Student: The target is thioredoxin from Flavobacteriaceae: MYQKLLILIIFFSSTCLGFSQEKSTDELTELVEWVYNVDEGIKLGEKADKDVIIYFGMKKCVPCRFIKKYAFVTEEFKEYSKKFVMVKIYDDLDKENTENQEYVKKYREIYGIESVPTMVLLKRNGEQDSFFTYVRKPDDLINQIEEYYN

The starting binder is: PPPFPDSEEARRELLRRYRRIRDRRFRRLARRLMRRYRRRLRRRGDVDDMSEEEKDAILDEYEDELEGYNLSDMQFYILMQFLYFLIFEGVDFD

Folding the sequences together gives this model.
Amino acid sequence: MYQKLLILIIFFSSTCLGFSQEKSTDELTELVEWVYNVDEGIKLGEKADKDVIIYFGMKKCVPCRFIKKYAFVTEEFKEYSKKFVMVKIYDDLDKENTENQEYVKKYREIYGIESVPTMVLLKRNGEQDSFFTYVRKPDDLINQIEEYYN
Amino acid sequence: PPPFPDSEEARRELLRRYRRIRDRRFRRLARRLMRRYRRRLRRRGDVDDMSEEEKDAILDEYEDELEGYNLSDMQFYILMQFLYFLIFEGVDFD
């Protein structure tokens, strides 16, 4: 009796601890297979005949946290994102990280990025689009990207 | 639209965009909500003593409550960004 009750408590506690001690949004593991270099991402897209999506994000950006929480950490978006080469340009707001700060500045200038989060879509046919995104539900990002294919 | 490269510049840009909103009903609601959430947050404790997980849970709770208001996407994100600064950095936009 006591041993069966202890087993139930341990099992139930493990399940509850999983929910009650979830990592912060910043520590969540994104399931997207990110490329962190734009030129490499473009070459991979050419080799695999895939369109390229460049995600511009930033630390302390609430809409960026929503995209992470509702899309980048999900299996649904991971599977969807396999249609593309996914490139990430993320401003960590660390002025001591000069290599990243120069990288972010360079590509924001190249693509005319005035706000984040922004997706840049580089299609195989040479078309280029960009959109500022507001993700509040799991399917929002997929639906927004799909608007450029209809 | 979202903030720029550092925390102080990000806050200034947020304030500039908020000040451009000419909807007096939204501005009055925003001040009332921020005052309410500030009081509730203080009753929970000092944000400097909270873990990142606690801060995220509070932000999620306030997000859920804000879903019940008829806010445009821009109004919603402005309030949520103000709440982020309040909870995570202890900064009030009053």
């Amino acid at each position: 009796m006591y041993q069966k009750l202890l087993i139930l408590i341990i099992f139930f506690s493990s399940t509850c601890l999983g929910f009650s001690q979830e990592k912060s949004t910043d520590e969540l593991t994104e399931l997207v297979e990110w490329v962190y270099n734009v030129d490499e991402g473009i070459k991979l897209g050419e080799k695999a005949d895939k369109d390229v999506i460049i995600y511009f994000g930033m630390k302390k950006c609430v809409p960026c946290r929503f995209i992470k929480k509702y899309a980048f950490v999900t299996e649904e978006f991971k599977e969807y994102s396999k249609k593309f080469v996914m490139v990430k340009i993320y401003d960590d707001l660390d002025k001591e990280n000069t290599e990243n700060q120069e990288y972010v500045k360079k590509y924001r200038e190249i693509y005319g990025i005035e706000s984040v989060p922004t997706m840049v879509l580089l299609k195989r046919n040479g078309e280029q689009d960009s959109f500022f995104t507001y993700v509040r539900k799991p399917d929002d990002l997929i639906n927004q990207i799909e608007e450029y294919y209809n | 639209p979202p903030p720029f490269p550092d925390s102080e510049e990000a806050r200034r840009e947020l304030l500039r965009r908020y000040r451009r909103i000419r909807d007096r009903r939204f501005r009055r609601l925003a001040r009332r909500l921020m005052r309410r959430y500030r009081r509730r947050l203080r009753r929970r404790g000092d944000v400097d003593d909270m873990s990142e997980e606690e801060k995220d849970a509070i932000l999620d709770e306030y997000e859920d409550e804000l879903e019940g208001y008829n806010l445009s996407d821009m109004q919603f994100y402005i309030l949520m960004q103000f709440l982020y600064f309040l909870i995570f950095e202890g900064v009030d936009f009053d």

Tutor: Nothing here is measured; every structure and outcome is a computed prediction.

Student: With binder Pro3 to Asp and Phe76 to Gln, is the first candidate a poorer binder than the start?

Tutor: Yes, it is predicted to be poorer. Loop residue 3 trades packing on target Met58 and Cys61 for a salt bridge with target Arg108. In helix 4, Gln76 hydrogen-bonds to target Arg136 but loses the ring's contact with target Phe66. The pose shifts, so the polar gains may not repay the lost packing.

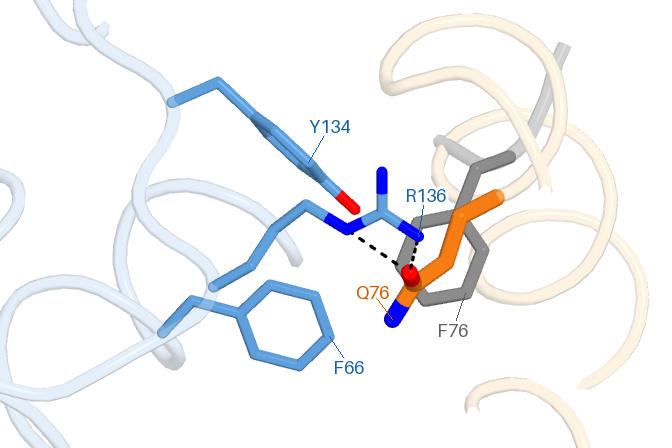
Binder Phe76 to Gln near target Phe66, Tyr134 and Arg136, with the old side chain gray, the new one orange and target residues blue. Throughout, dashed lines are the polar contacts of just the one model drawn; the text goes by what most predictions agree on, which may be fewer bonds.

Student: Does binding rise after Asp56 to Arg and Tyr77 to Trp?

Tutor: No, predicted binding falls sharply, and no reliable pose emerges. Asp56, in helix 3, hydrogen-bonds to target Thr25 and pairs with target Arg65, which an arginine would probably repel. Tyr77, in helix 4, rests on target Pro63 and Tyr134, where tryptophan may be too bulky. Either could be responsible.

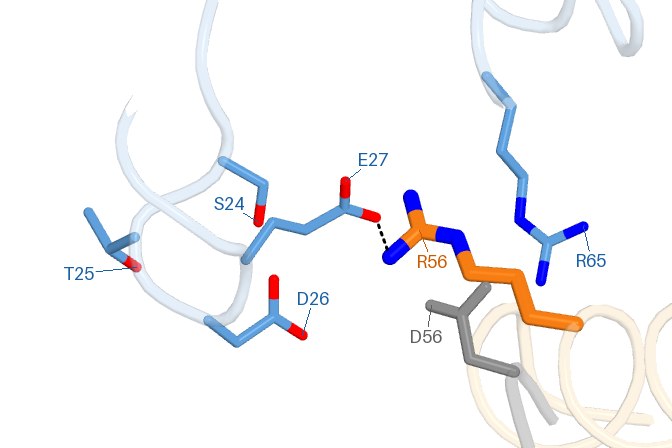
Binder Asp56 to Arg near target Ser24, Thr25 and Arg65.

Student: Do Phe4 to Trp and Asp60 to Phe weaken the interaction?

Tutor: Yes, the modelled interaction weakens greatly, leaving the binder's placement uncertain. Phe4, in the opening loop, only grazes target Met58 and Leu93, while Asp60, in helix 3, forms a salt bridge with target Lys69. A hydrophobic ring may suit that charged neighborhood badly, but the effects cannot be separated.

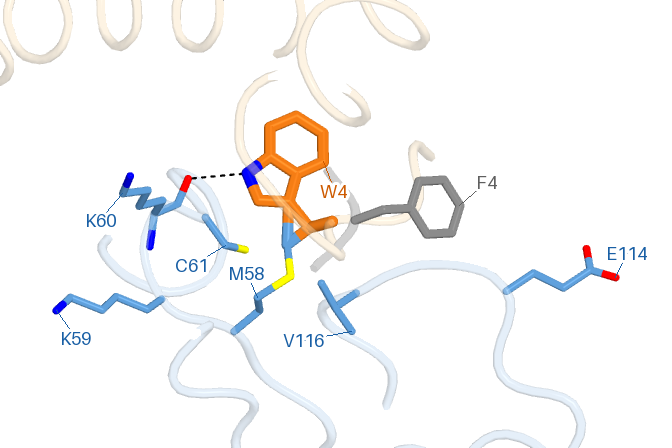
Binder Phe4 to Trp near target Met58, Lys60 and Cys61.

Student: How does a candidate with Phe88 to Ile and Glu89 to Gln compare in affinity?

Tutor: It is predicted to fall far short, without a dependable pose. Both sit in helix 4, where Phe88 brushes target Arg65 and Glu89 forms a salt bridge with target Lys60. Glutamine keeps the shape but removes the charge, a plausible cause, though isoleucine may contribute.

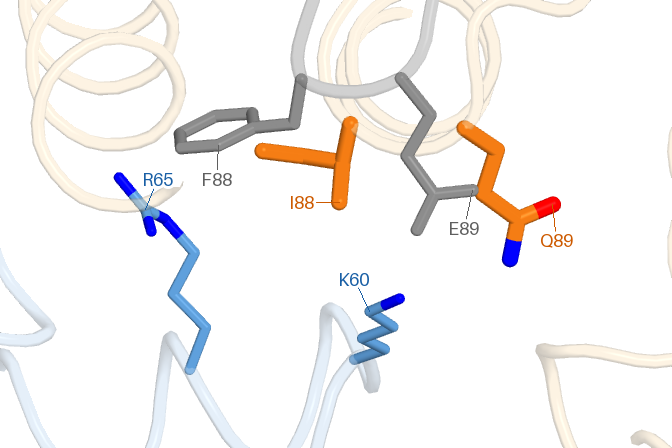
Binder Phe88 to Ile and Glu89 to Gln near target Lys60 and Arg65.

Student: What happens if we go with Gln81 to Tyr and Tyr84 to Glu?

Tutor: Predicted binding gets much weaker, and no convincing arrangement appears. In helix 4, Gln81 hydrogen-bonds to the backbone of target Lys60 and Val62, and Tyr84 lies against those residues and target Arg65. Tyrosine probably cannot reproduce the amide's bonds, and glutamate lacks the ring's broad surface.

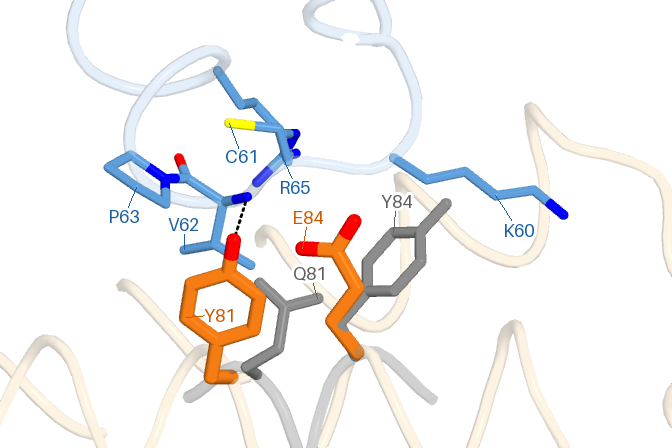
Binder Gln81 to Tyr and Tyr84 to Glu near target Lys60, Val62 and Arg65.

Student: Verdict on Pro3 to His and Tyr77 to Phe?

Tutor: Highly beneficial in the prediction, so this becomes the current lead. His3 gives up proline's packing and makes no lasting target contact. Phe77 keeps target Pro63 and Tyr134 and adds target Val62, Phe66 and Arg136. Shedding the hydroxyl may let the ring settle into this largely hydrophobic patch, although neither substitution is tested alone.

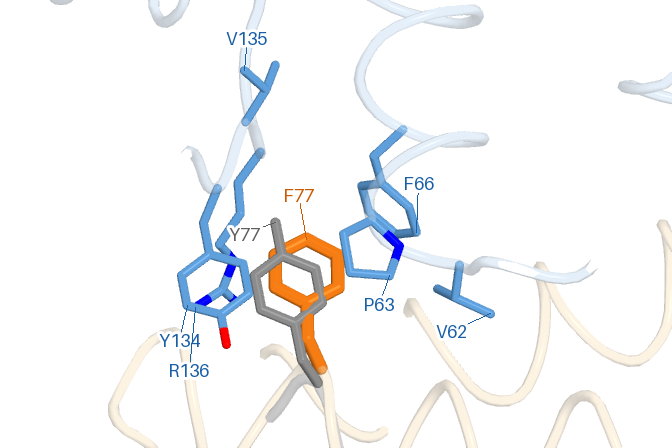
Binder Tyr77 to Phe among target Val62, Pro63, Phe66, Tyr134 and Arg136.

Student: Do Phe4 to Leu and Pro5 to Gly make a poorer binder than the current lead?

Tutor: No, a better one by prediction, and both are carried forward. Phe4 only skims target Gln101 in the lead, whereas Leu4 packs against target Arg108. Gly5 keeps proline's faint contacts with target Leu93 and Gln101 and also brushes target Asp91, Asp94 and Lys95. A more flexible loop may help leucine find its place.

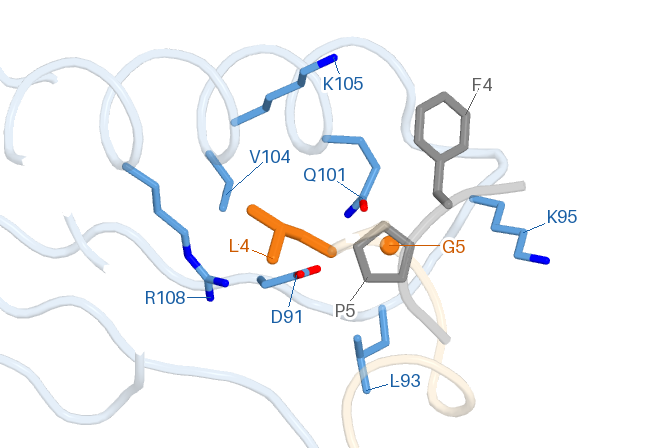
Binder Phe4 to Leu and Pro5 to Gly near target Leu93, Gln101 and Arg108.

Student: Does binding rise with Asp60 to Val and Phe77 to Arg?

Tutor: No, it is expected to fall steeply, and the pose is unresolved. Valine cannot keep the aspartate's salt bridge with target Lys69. Arginine brings positive charge into the ring's hydrophobic patch, beside target Arg136, which seems a likely source of trouble.

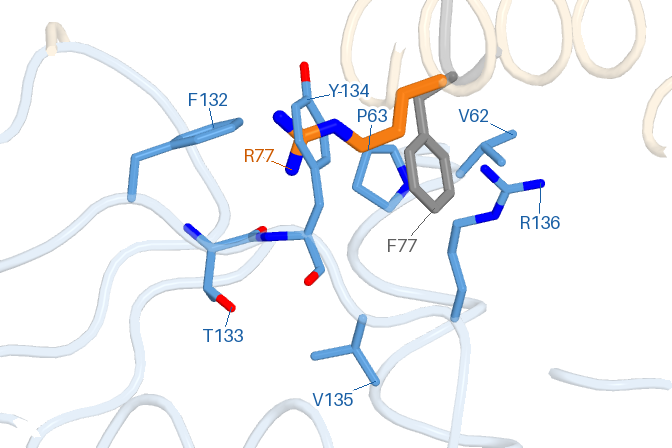
Binder Phe77 to Arg, overlaid on the earlier pose, near target Val62, Pro63, Tyr134 and Arg136.

Student: Do Glu8 to Pro and Lys55 to Ile weaken the interaction?

Tutor: Yes, greatly in the prediction, and the binder adopts a different pose. Neither position holds a steady target contact before or after, so contacts do not explain it. Proline might disturb helix 1, or isoleucine helix 3.

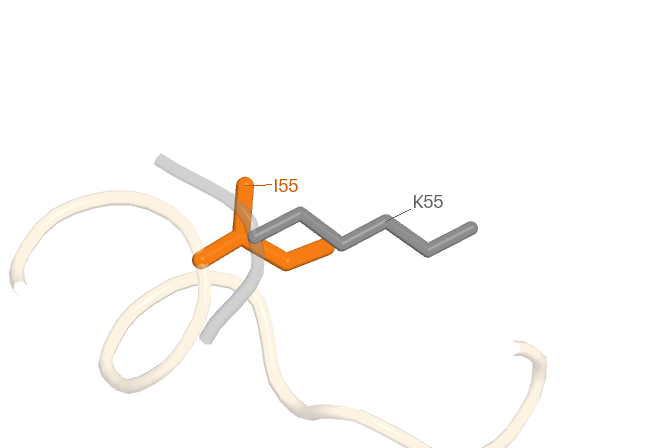
Binder Lys55 to Ile, with the earlier binder overlaid on the new pose and no target residue near enough to draw.

Student: How does affinity with Glu63 to Ala and Met80 to Tyr compare with the current lead?

Tutor: The computed affinity falls well below it. Glu63, in helix 3, touches target Phe66, pairs with target Lys69 and hydrogen-bonds to target Tyr70; alanine loses all of that. In helix 4, Tyr80 keeps methionine's contact with target Phe66 and adds target Val62, but the pose shifts and binder Asp56 loses its bond to the target Thr25 backbone. Lost reach or added bulk could be the cause.

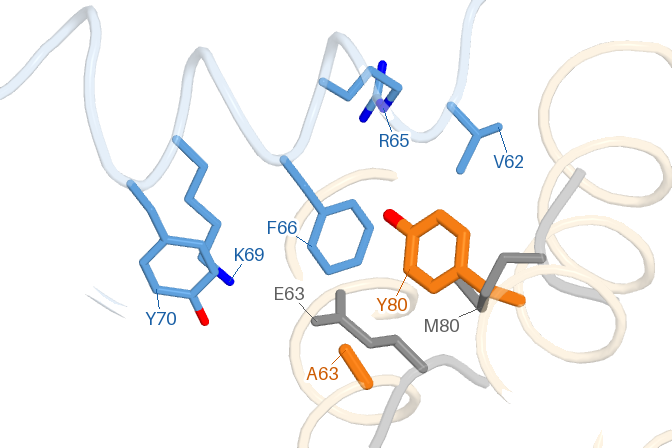
Binder Glu63 to Ala and Met80 to Tyr near target Val62, Phe66, Lys69 and Tyr70.

Student: What happens with Glu13 to Asn and Glu53 to Arg?

Tutor: Predicted binding is roughly unchanged, so the current lead stays. In helix 1, Asn13 drops faint contacts around target Ser115, while binder Arg17 gains a hydrogen bond to target Tyr134. In helix 3, residue 53 moves its packing from target Lys23 to Glu22, and seems to tolerate either charge.

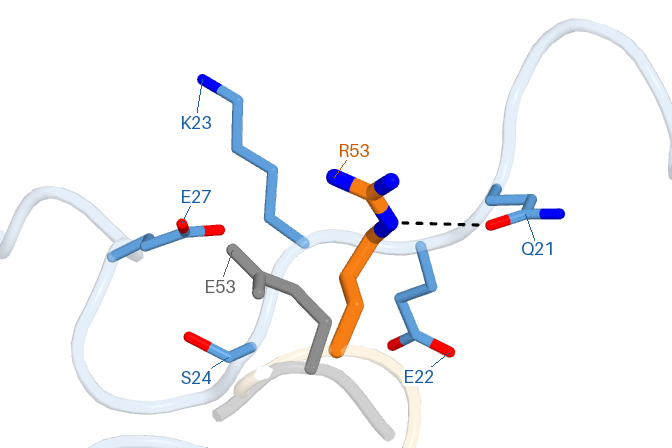
Binder Glu53 to Arg near target Glu22, Lys23 and Glu27.

Student: Verdict on Glu63 to Arg and Glu89 to Asp?

Tutor: Neutral in the prediction, and neither is kept. Asp89 preserves the salt bridge with target Lys60. Arg63 still touches target Phe66 and hydrogen-bonds to target Tyr70, but now faces target Lys69 with a like charge, and binder Asp60 also loses its bridge to that lysine. This suggests that reach matters more than charge at position 63.

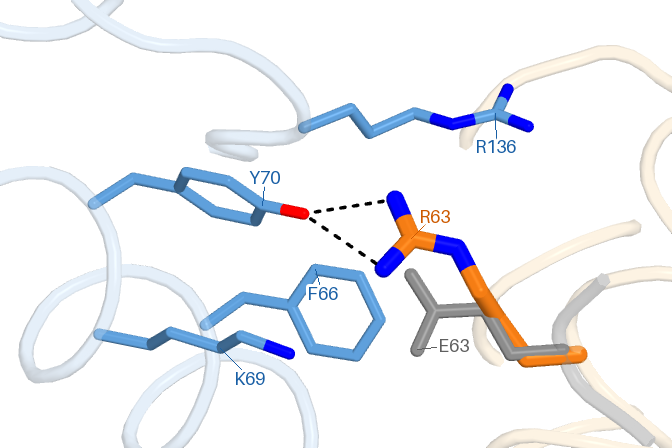
Binder Glu63 to Arg near target Phe66, Lys69 and Tyr70.

Student: Is the candidate with Glu52 to His and Asp73 to Met a poorer binder?

Tutor: Yes, the prediction makes it poorer. In helix 3, His52 removes a like-charge pairing with target Asp26 but makes only glancing contact. In helix 4, Met73 lies against target Tyr134 and Arg136 without the aspartate's salt bridge to that arginine. That loss may outweigh any relief from repulsion.

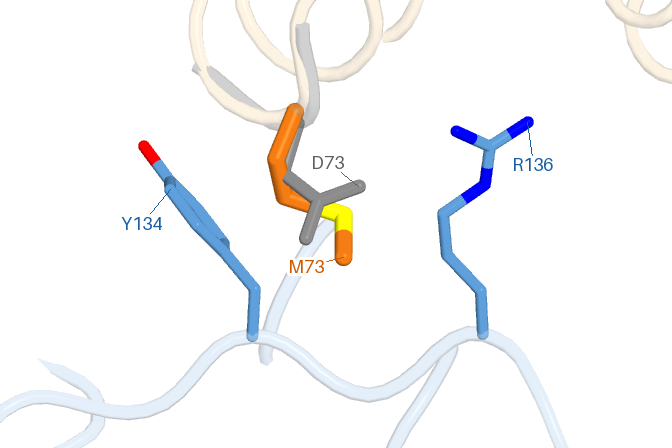
Binder Asp73 to Met near target Tyr134 and Arg136.

Student: Does binding rise after Gly5 to Tyr and Glu53 to Tyr?

Tutor: No, modelled binding drops heavily, and the pose shifts. Tyr5, like glycine, only skims the target, now at Met58, Asp91, Leu93 and Arg108. Tyr53 adds target Glu22 to the existing contact with target Lys23. These contacts offer no clear explanation, though a bulky residue might restrict the loop.

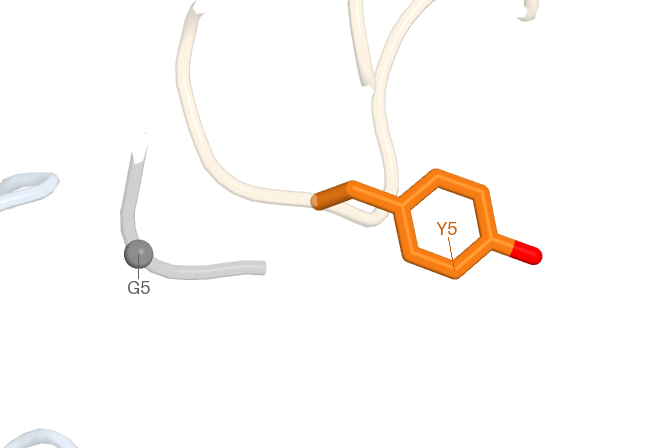
Binder Gly5 to Tyr, with the earlier binder overlaid on the new pose and no target residue near enough to draw.

Student: Do Ala10 to Met and Asp60 to Glu weaken the interaction?

Tutor: No, the predicted interaction tightens, and both are kept. In helix 1, Ala10 scarcely reaches target Met58, whereas methionine packs against target Met58, Lys60 and Cys61, plausibly supplying the gain. Glu60 makes no steady target contact, so the bridge to target Lys69 again looks dispensable. The earlier losses with phenylalanine and valine there may reflect their hydrophobicity or their partner substitutions.

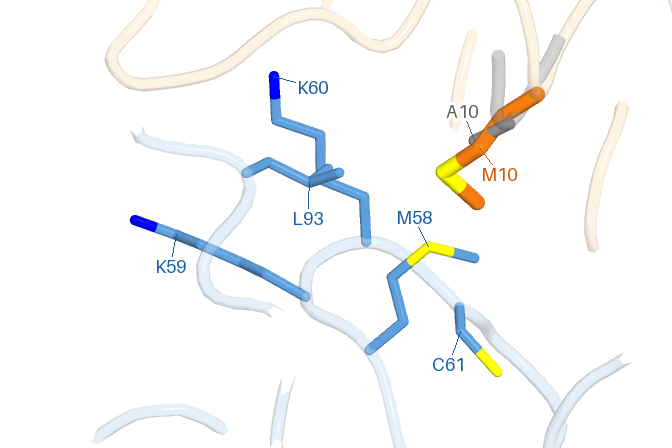
Binder Ala10 to Met near target Met58, Lys60 and Cys61.

Student: Which design is best overall?

Tutor: That last candidate, which is predicted to bind far better than the start, with a confidently modelled interface. It carries Pro3 to His, Phe4 to Leu, Pro5 to Gly, Ala10 to Met, Asp60 to Glu and Tyr77 to Phe.

Its sequence is: PPHLGDSEEMRRELLRRYRRIRDRRFRRLARRLMRRYRRRLRRRGDVDDMSEEEKDAILEEYEDELEGYNLSDMQFFILMQFLYFLIFEGVDFD

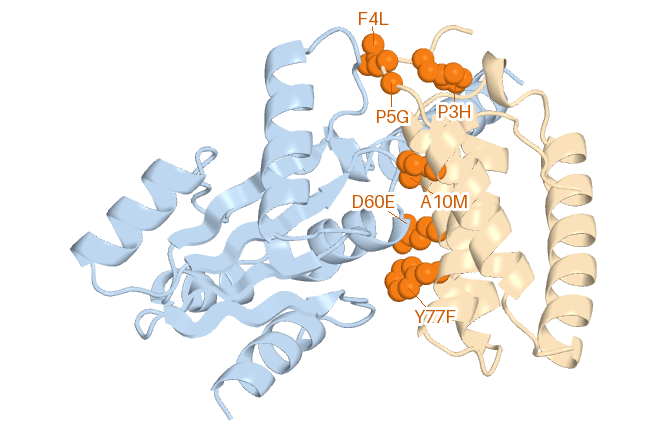
The final complex, with the target pale blue, the binder pale orange and side chains that differ from the start as orange spheres.

Student: So what does this target want from a binder?

Tutor: With the caveat that every substitution comes paired, the predictions favor hydrophobic packing by binder Phe76, Phe77 and Met80 around target Phe66, and by binder Met10 against target Met58 and Cys61. They favor keeping binder Gln81 for backbone hydrogen bonds and Tyr84 for packing near target Val62. Acidic side chains at binder positions 56, 73 and 89 complement target Arg65, Arg136 and Lys60, while position 63 appears to need a long polar side chain of either charge.

The predictions lean against removing those acids, placing tryptophan or arginine at binder position 77, and putting hydrophobic residues at 60. They also suggest caution with bulky rings in the opening loop and with proline in helix 1, even away from the target.